# Side-chain recognition between a nanobody and a DUF971 protein

The target was a DUF971 domain-containing protein from a Blastocatellia bacterium.

Target sequence: MNAHAAVRPRAIKKIGASELHILWSDGHTSIYRASYLRRHCRCALCVDEWTGRPLLAPEAIPDDLTIVSVELVGQYALHFQWSDGHSTGIYPFAQLRALCPCEQCAGASSSHAPLT

Starting nanobody, numbered sequentially along the chain: QVQLVESGGGLAKPGGSLRLSCVATGTISEMTVVGWYRQAPGKDRELVAEILLGGYLRYADSVKGRFTISRDDAKNAVYLQMSDLKSEDTAVYYCNIEDYSGYSGRLGGRKYWGQGTRVTVSS

Here is the predicted structure of the unmutated complex.
């Protein structure tokens, strides 16, 4: 058995230009807008490595941003190419699960992915 | 081997109805995503309807309100109810099933296609 209590993706599918759908091992389905994920990028261009404070202004990201490509990074993350040319961010599955925007996840402080 | 067998096509008049069926045979593990596509003569294959992850439905604009996709997991079957048929609905209709149940299928899945069933709408 995997000793990690991590939630893992069972299916990952890009829908149209601007949506990513993930079915998780806990049975939850997350639907992400491209712009939403882009605004949560944690790379060194988007977040100060020393302080953790955002360097990215969310309003600078257009609502109609698209996903040019999505790739698996090992067995732990996704990498995106965004239509604004940004491609330096890696999104671990734990981060993606925690970012689920649905009302159930967003309406409680437990909006992070369970690591079970 | 998994095979998808479509049936229910045929000749219809404008305004008529048809019900397409697709049955998966062989050892399919999961119907994670299911869909119907069509290809008219001289055109590219296009999405008609699909049931996505979590049961989310997607329809081509040209068929919204006229076509309904459904599934029966106990029978490994996918259906397309077609109503108010138009001449532009004339095409070969293909069933598509994606199986994400294997580890290697997490992104993209294994995709299966049927051989198609012909629908002709003419007066």
């Amino acid at each position: 058995m995997n000793a990690h209590a991590a939630v893992r993706p069972r299916a990952i599918k890009k829908i149209g230009a601007s949506e990513l759908h993930i079915l998780w091992s806990d049975g939850h389905t997350s639907i992400y807008r491209a712009s939403y994920l882009r605004r949560h990028c944690r790379c060194a261009l988007c977040v100060d490595e020393w302080t953790g404070r955002p360097l990215l202004a969310p309003e600078a990201i257009p609502d109609d941003l698209t996903i040019v490509s999505v790739e698996l990074v090992g067995q732990y993350a996704l990498h995106f190419q965004w239509s604004d040319g940004h491609s330096t961010g890696i999104y671990p599955f734990a981060q993606l699960r925690a970012l689920c925007p649905c009302e159930q996840c967003a309406g409680a402080s437990s909006s992070h992915a369970p690591l079970t | 081997q998994v095979q998808l067998v479509e049936s229910g096509g045929g000749l219809a008049k404008p305004g008529g109805s048809l019900r397409l069926s697709c049955v998966a045979t062989g050892t399919i593990s999961e119907m994670t995503v299911v869909g119907w596509y069509r290809q008219a003569p001289g055109k590219d294959r296009e999405l008609v309807a699909e049931i996505l992850l979590g049961g989310y439905l997607r329809y081509a604009d040209s068929v919204k309100g006229r076509f309904t996709i459904s599934r029966d997991d106990a029978k490994n079957a996918v259906y397309l109810q077609m109503s108010d048929l138009k001449s532009e609905d004339t095409a070969v209709y293909y069933c598509n099933i994606e199986d994400y149940s294997g580890y290697s299928g997490r992104l993209g899945g294994r995709k299966y296609w049927g051989q198609g069933t012909r629908v002709t709408v003419s007066s």

All structures and binding outcomes here were computed by a predictive model, and none was measured experimentally.

## Contacts from CDR2 and CDR3

The first variant combined G54N in CDR2 with E98G in CDR3. The binder's G54 had grazed target T29, and E98 had formed a salt bridge with target K13. Predicted affinity fell sharply, and no reliable binding arrangement emerged. Losing the charge pair was a plausible cause, although the substitutions were not tested separately.

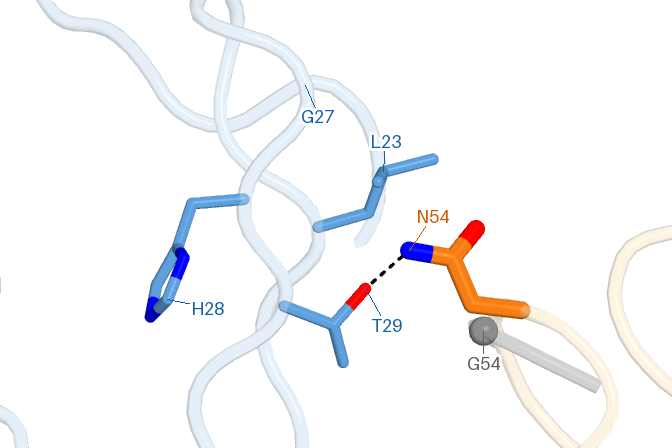
G54N is shown with the old side chain in gray, the new one in orange, and target L23, G27, H28 and T29 in blue. Here and below, any dashes link polar atoms that lie close in one sampled model; the discussion ignores those that don't recur across predictions.

R106I replaced a CDR3 arginine that had no lasting contact with the target. The variant was a better predicted binder and became the best design so far. I106 packed against target R10 and L72 and formed a backbone hydrogen bond with I12, while the binder's Y100 reached target K13. A compact hydrophobic side chain probably settled the loop better than a flexible cation beside the target's own arginine.

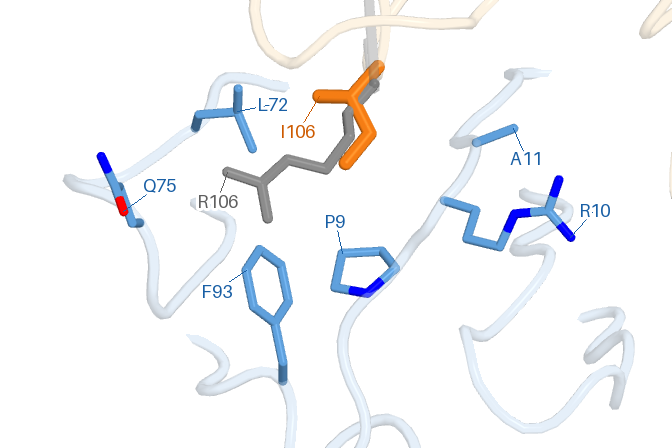
R106I is shown among target P9, R10, A11 and L72.

L53Y and E98W came next, altering a CDR2 leucine that lay against target A11, H21, I22 and L23, along with the partner of target K13. The pair was predicted to be severely damaging, and the nanobody could not be placed with confidence. Aromatic bulk, the missing negative charge or both may have been responsible.

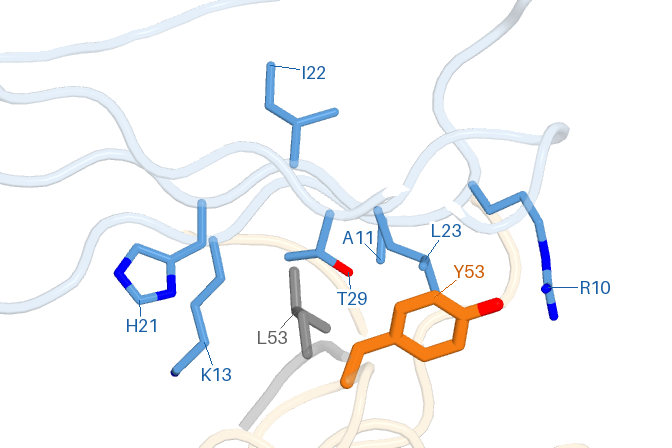
L53Y, laid onto the earlier design's pose, is shown near target A11, H21, I22 and L23.

Y103W changed a CDR3 tyrosine that touched target L72 and Q75 and hydrogen-bonded to the backbone of G74. This brought a predicted gain and was carried forward. Tryptophan gave up the hydrogen bond but kept both packing partners and added target F93, suggesting that a broader ring was worth more here than a hydroxyl.

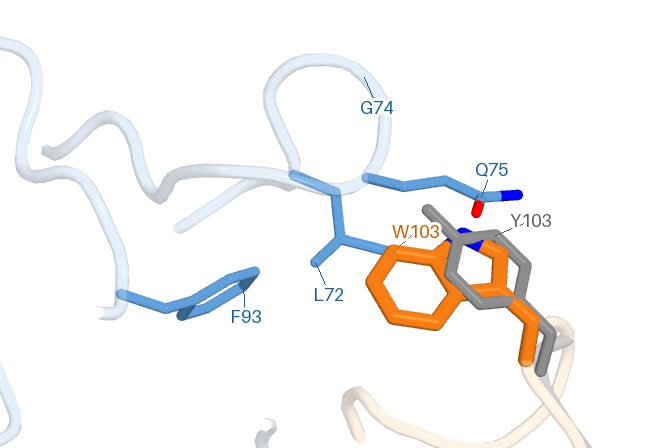
Y103W is shown with target L72, G74, Q75 and F93.

## Around target I12 and L72

The binder's L107 rested on target I12, V70, E71 and L72 before the substitution L107R. The result was a much poorer predicted binder. Arginine made no stable contact, and neighboring I106 lost target P9 and R10. Despite the acidic E71, this largely hydrophobic patch apparently had little use for a positive charge.

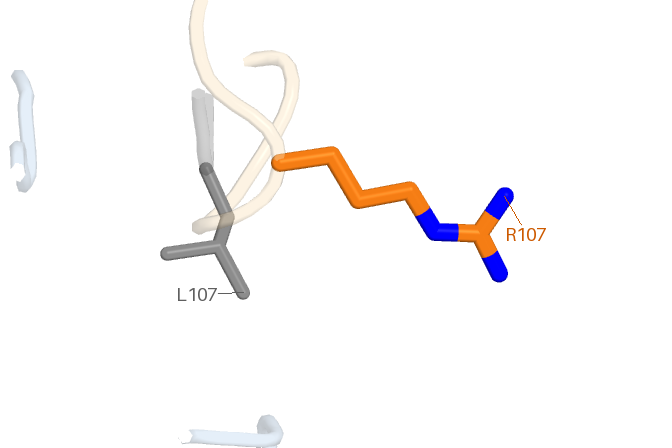
L107R is shown with the old binder laid onto the new pose and no target residue close enough to draw.

E98Y with L107F altered both the salt bridge to target K13 and the leucine on that patch. The predicted loss was large. F107 retained the leucine's partners, but Y98 lost touch with the target, and the binder's G108 lost a backbone hydrogen bond to target I12. The broken salt bridge was again a suspect, though the ring might also have displaced the loop.

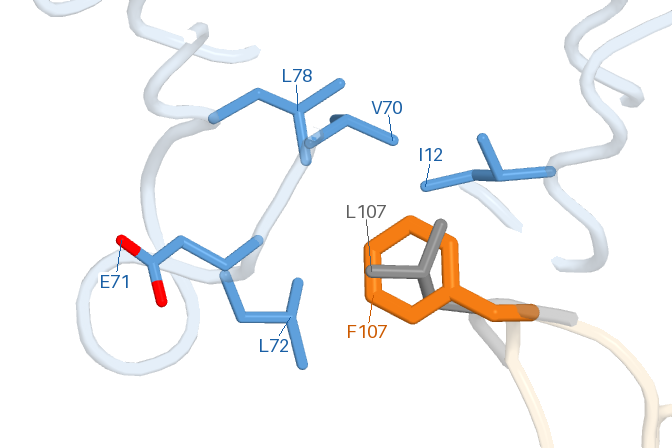
L107F is shown against target I12, V70, E71, L72 and L78.

I106M and L107Y together replaced the adjacent binder residues that spanned target P9, R10, I12 and V70 to L72. They were predicted to destabilize the complex greatly. M106 only brushed L72, Y107 held only I12, and the binder's W103 left target Q75 and F93. The longer side chains seemed to disturb the whole loop's fit, though neither could be blamed alone.

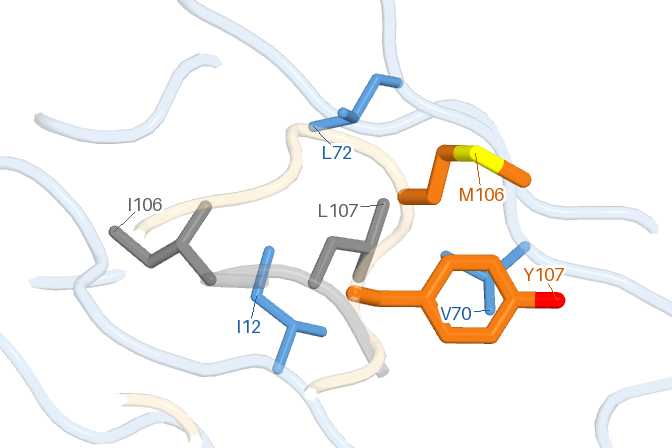
I106M and L107Y are shown near target I12, V70 and L72, with the old binder laid onto the new pose.

## The surfaces beside target T29 and R10

G54L added a side chain where the binder's glycine had skimmed target T29. Predicted affinity fell. Leucine did pack on T29, but neighboring L53 lost target I22. The new contact may have cost CDR2 the space or backbone freedom that glycine allowed.

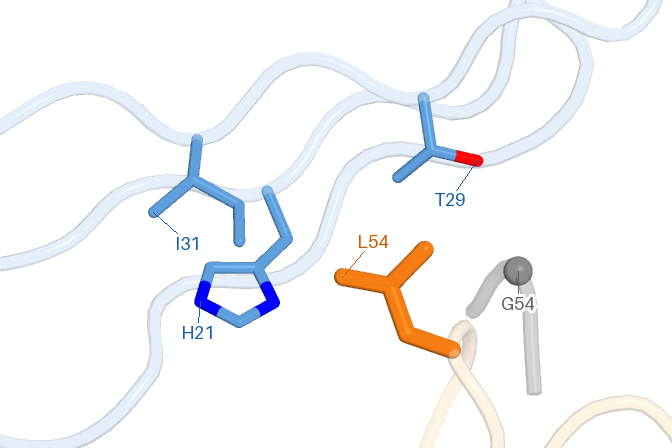
G54L is shown near target H21, T29 and I31.

I106G removed the binder side chain that lay against target P9, R10 and L72. This was predicted to be highly damaging. Glycine scarcely reached L72, and the backbone hydrogen bond to target I12 disappeared, which suggested that the side chain had also helped position the main chain.

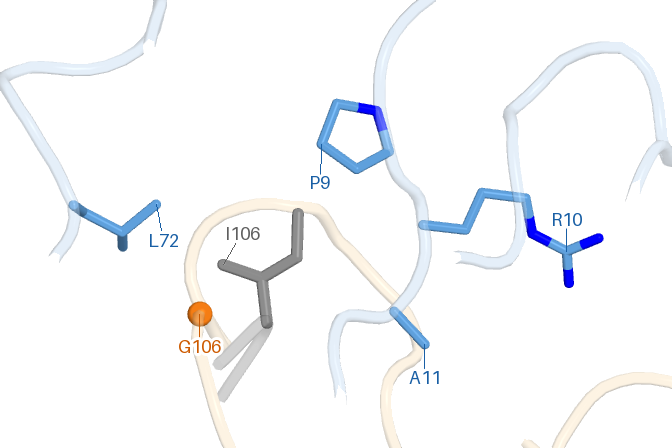
I106G is shown beside target P9, R10, A11 and L72.

G105S and L107I changed a binder glycine with no persistent target contact and the leucine on target I12, V70, E71 and L72. The combination was predicted to be advantageous and became the best design so far. S105 remained out of contact, I107 kept the same partners, and the binder's W103 gained target P9. Either substitution could have stiffened the loop in a useful shape, but the contacts did not reveal which mattered.

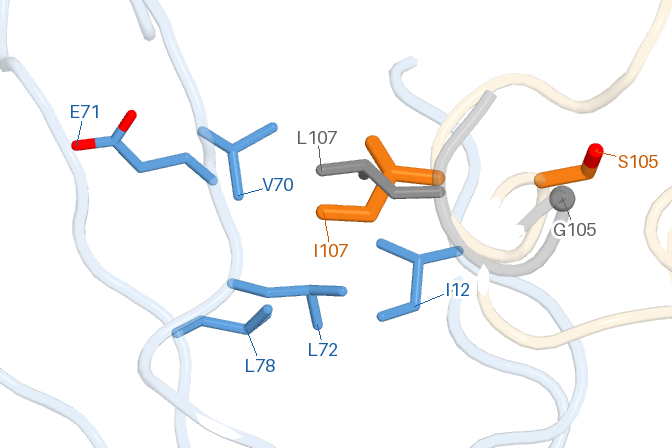
L107I and G105S are shown with target I12, V70, E71, L72 and L78.

## The flank near target I15 and H21

R58I replaced a CDR2 arginine that made only glancing contact with target I15. The variant was a far poorer predicted binder. I58 had no steady partner, and the nanobody adopted a different pose. So faint an original contact did not explain so large an effect.

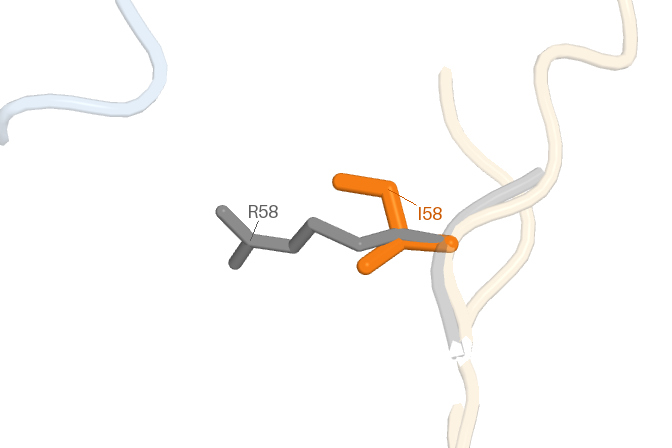
R58I is shown with the old binder laid onto the new pose and no target residue within drawing range.

L53I was paired with Y100R. The binder's leucine had covered target A11 and H21 to L23, and its tyrosine had touched target A11 and K13. Predicted affinity dropped steeply. I53 kept the leucine's partners and added I12, whereas R100 merely grazed target R10. Exchanging a packed ring for a cation near R10 and K13 was the likelier cause, but this was not isolated.

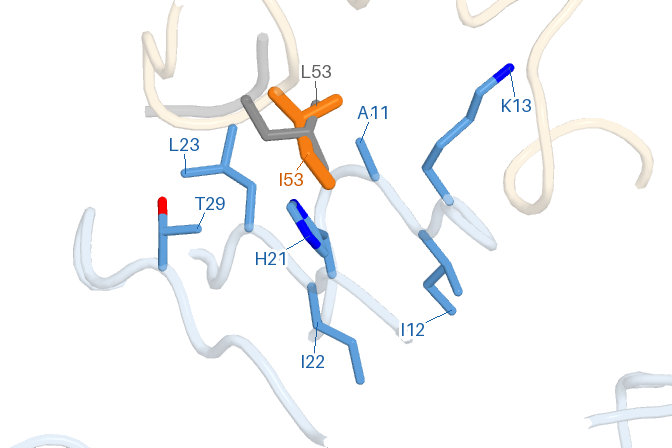
L53I is shown among target A11, I12, H21, I22 and L23.

## The groove by target P9

I106R restored the original arginine in place of the isoleucine on target P9, R10 and L72. It produced a predicted loss. This time arginine packed on R10, hydrogen-bonded to the backbone of P9 and R10, and kept the backbone bond to I12, but it missed L72. The polar contacts apparently did not repay the lost hydrophobic packing.

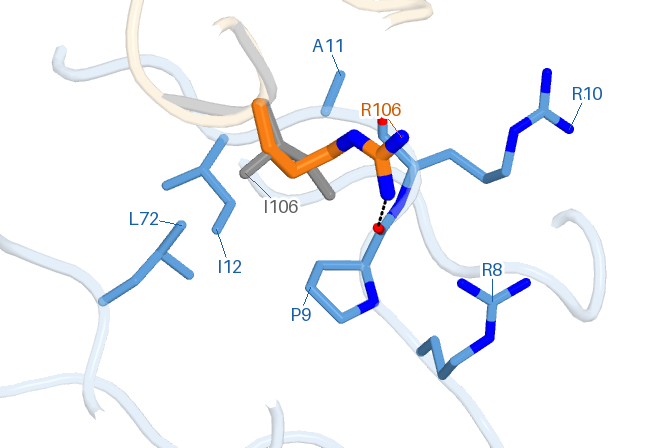
I106R is shown with target R8, P9, R10, I12 and L72.

I106Y put a ring at the same site, against target P9, R10 and L72. The complex was predicted to be strongly destabilized. Tyrosine additionally reached target I12 and F93, but the binder's W103 lost P9 and L72, and Y100 lost K13. The ring probably won its contacts by crowding its neighbors.

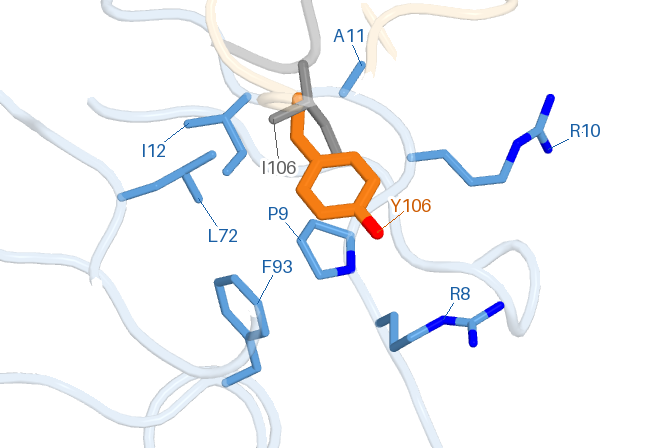
I106Y is shown among target P9, R10, I12, L72 and F93.

## Aliphatic contacts around target K13 and R10

L52I altered a CDR2 leucine that touched target K13 and I15. Predicted affinity was essentially unchanged, and leucine was retained. I52 kept I15 while the binder's L53 picked up K13, perhaps compensating for the contact that isoleucine gave up.

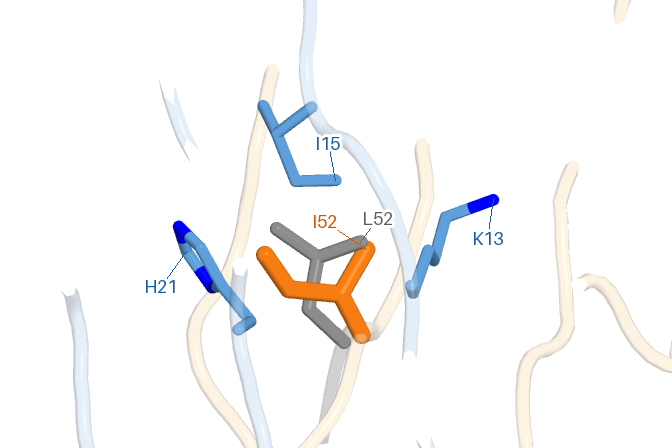
L52I is shown near target K13, I15 and H21.

V33Q and I106L changed a CDR1 valine on target K13 and the isoleucine on target P9, R10 and L72. The variant was a poorer predicted binder. Both new residues kept those partners, but in CDR2, L52 lost target K13 and L53 lost target L23, hinting at a disturbance on that side of the interface.

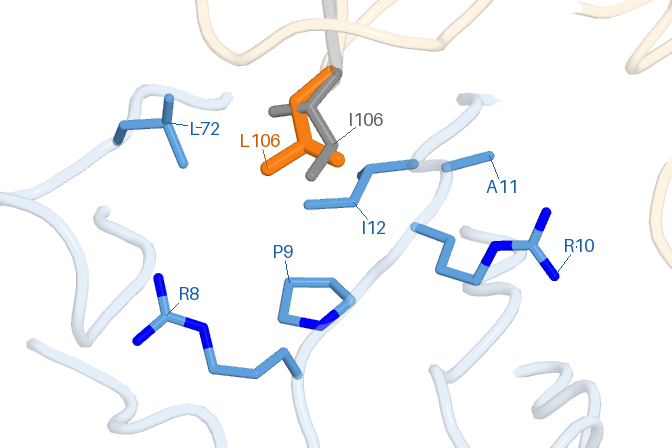
I106L, made together with V33Q, is shown with target P9, R10, I12 and L72.

I106L was then made alone, at the same contact with target P9, R10 and L72. It was predicted to be tolerated, with no clear change, and isoleucine stayed. Leucine preserved the packing and backbone hydrogen bond and also touched target I12. This pointed to V33Q as the source of the preceding loss, possibly because a longer, polar side chain fitted poorly beside target K13.

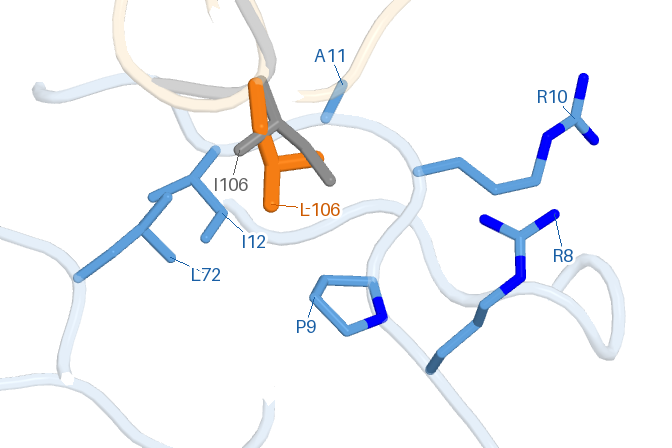
I106L alone is shown with target P9, R10, I12 and L72.

## The surface from target V70 to F93

W103Y returned tyrosine to the position where the binder's tryptophan covered target P9, L72, Q75 and F93. Predicted affinity fell. Tyrosine only brushed L72, G74 and Q75, supporting the inference that the larger ring was needed to span this surface.

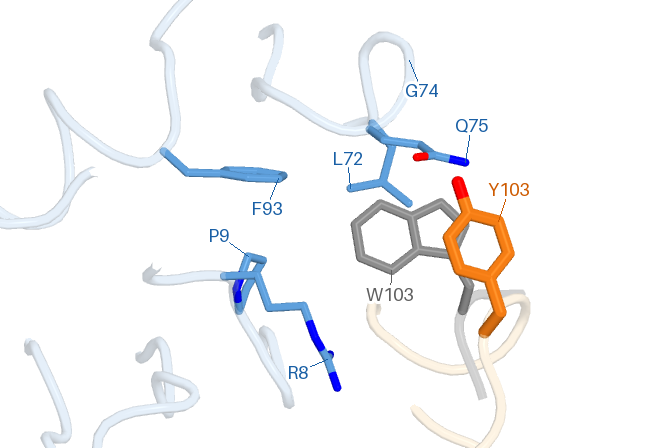
W103Y is shown near target P9, L72, G74, Q75 and F93.

R58D with I107M replaced the binder's arginine at the edge of target I15 and its isoleucine on target I12, V70, E71 and L72. A large predicted loss followed. The pose changed, and neither new residue held a stable contact. Charge reversal or methionine's flexibility could have contributed, and the earlier R58I variant had shown that changing position 58 alone could alter the pose.

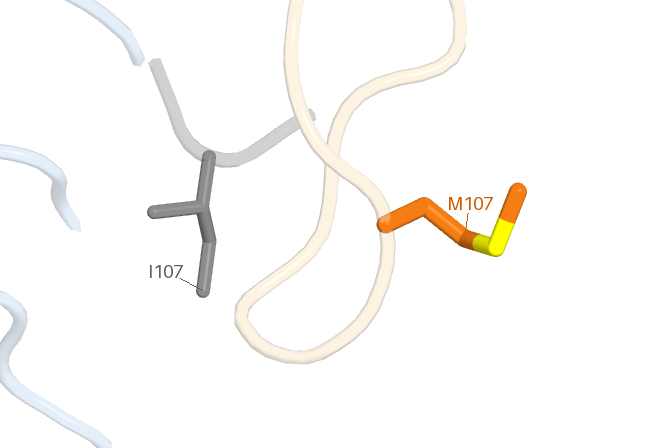
I107M is shown with the old binder laid onto the new pose and no target residue near enough to draw.

## The interface as a whole

The best design overall carried Y103W, G105S, R106I and L107I, all in CDR3. It was a far better predicted binder than the starting nanobody, and its interface was modelled with confidence.

Final sequence: QVQLVESGGGLAKPGGSLRLSCVATGTISEMTVVGWYRQAPGKDRELVAEILLGGYLRYADSVKGRFTISRDDAKNAVYLQMSDLKSEDTAVYYCNIEDYSGWSSIIGGRKYWGQGTRVTVSS

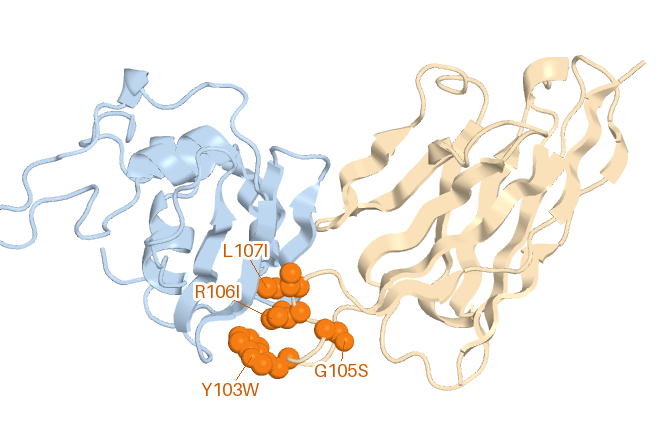
The final complex is shown with the target in pale blue, the binder in pale orange and the side chains that differ from the start as orange spheres.

The predictions favored a hydrophobic CDR3 surface gathered around target L72. Binder position 103 did best with tryptophan reaching target P9 and F93. Position 106 called for isoleucine or leucine against target P9, R10 and L72, and position 107 for a similar branched side chain on target I12 and V70 to L72. Backbone hydrogen bonds from binder residues 106 and 108 to target I12 accompanied this packing.

Around that core, the favored design kept the salt bridges from binder E30 to target R10 and from binder E98 to target K13. The former was never varied, and the latter was only removed alongside other substitutions, always with a large predicted loss. The binder also retained Y100 on target A11 and K13, leucine at 53 by target H21 to L23, and small or branched aliphatic residues at 33 and 52.

The predictions argued against arginine at binder positions 106 and 107, glycine or tyrosine at 106, added bulk at 54 and replacement of R58. Extra contacts from one side chain brought no predicted benefit when its neighbors lost their own.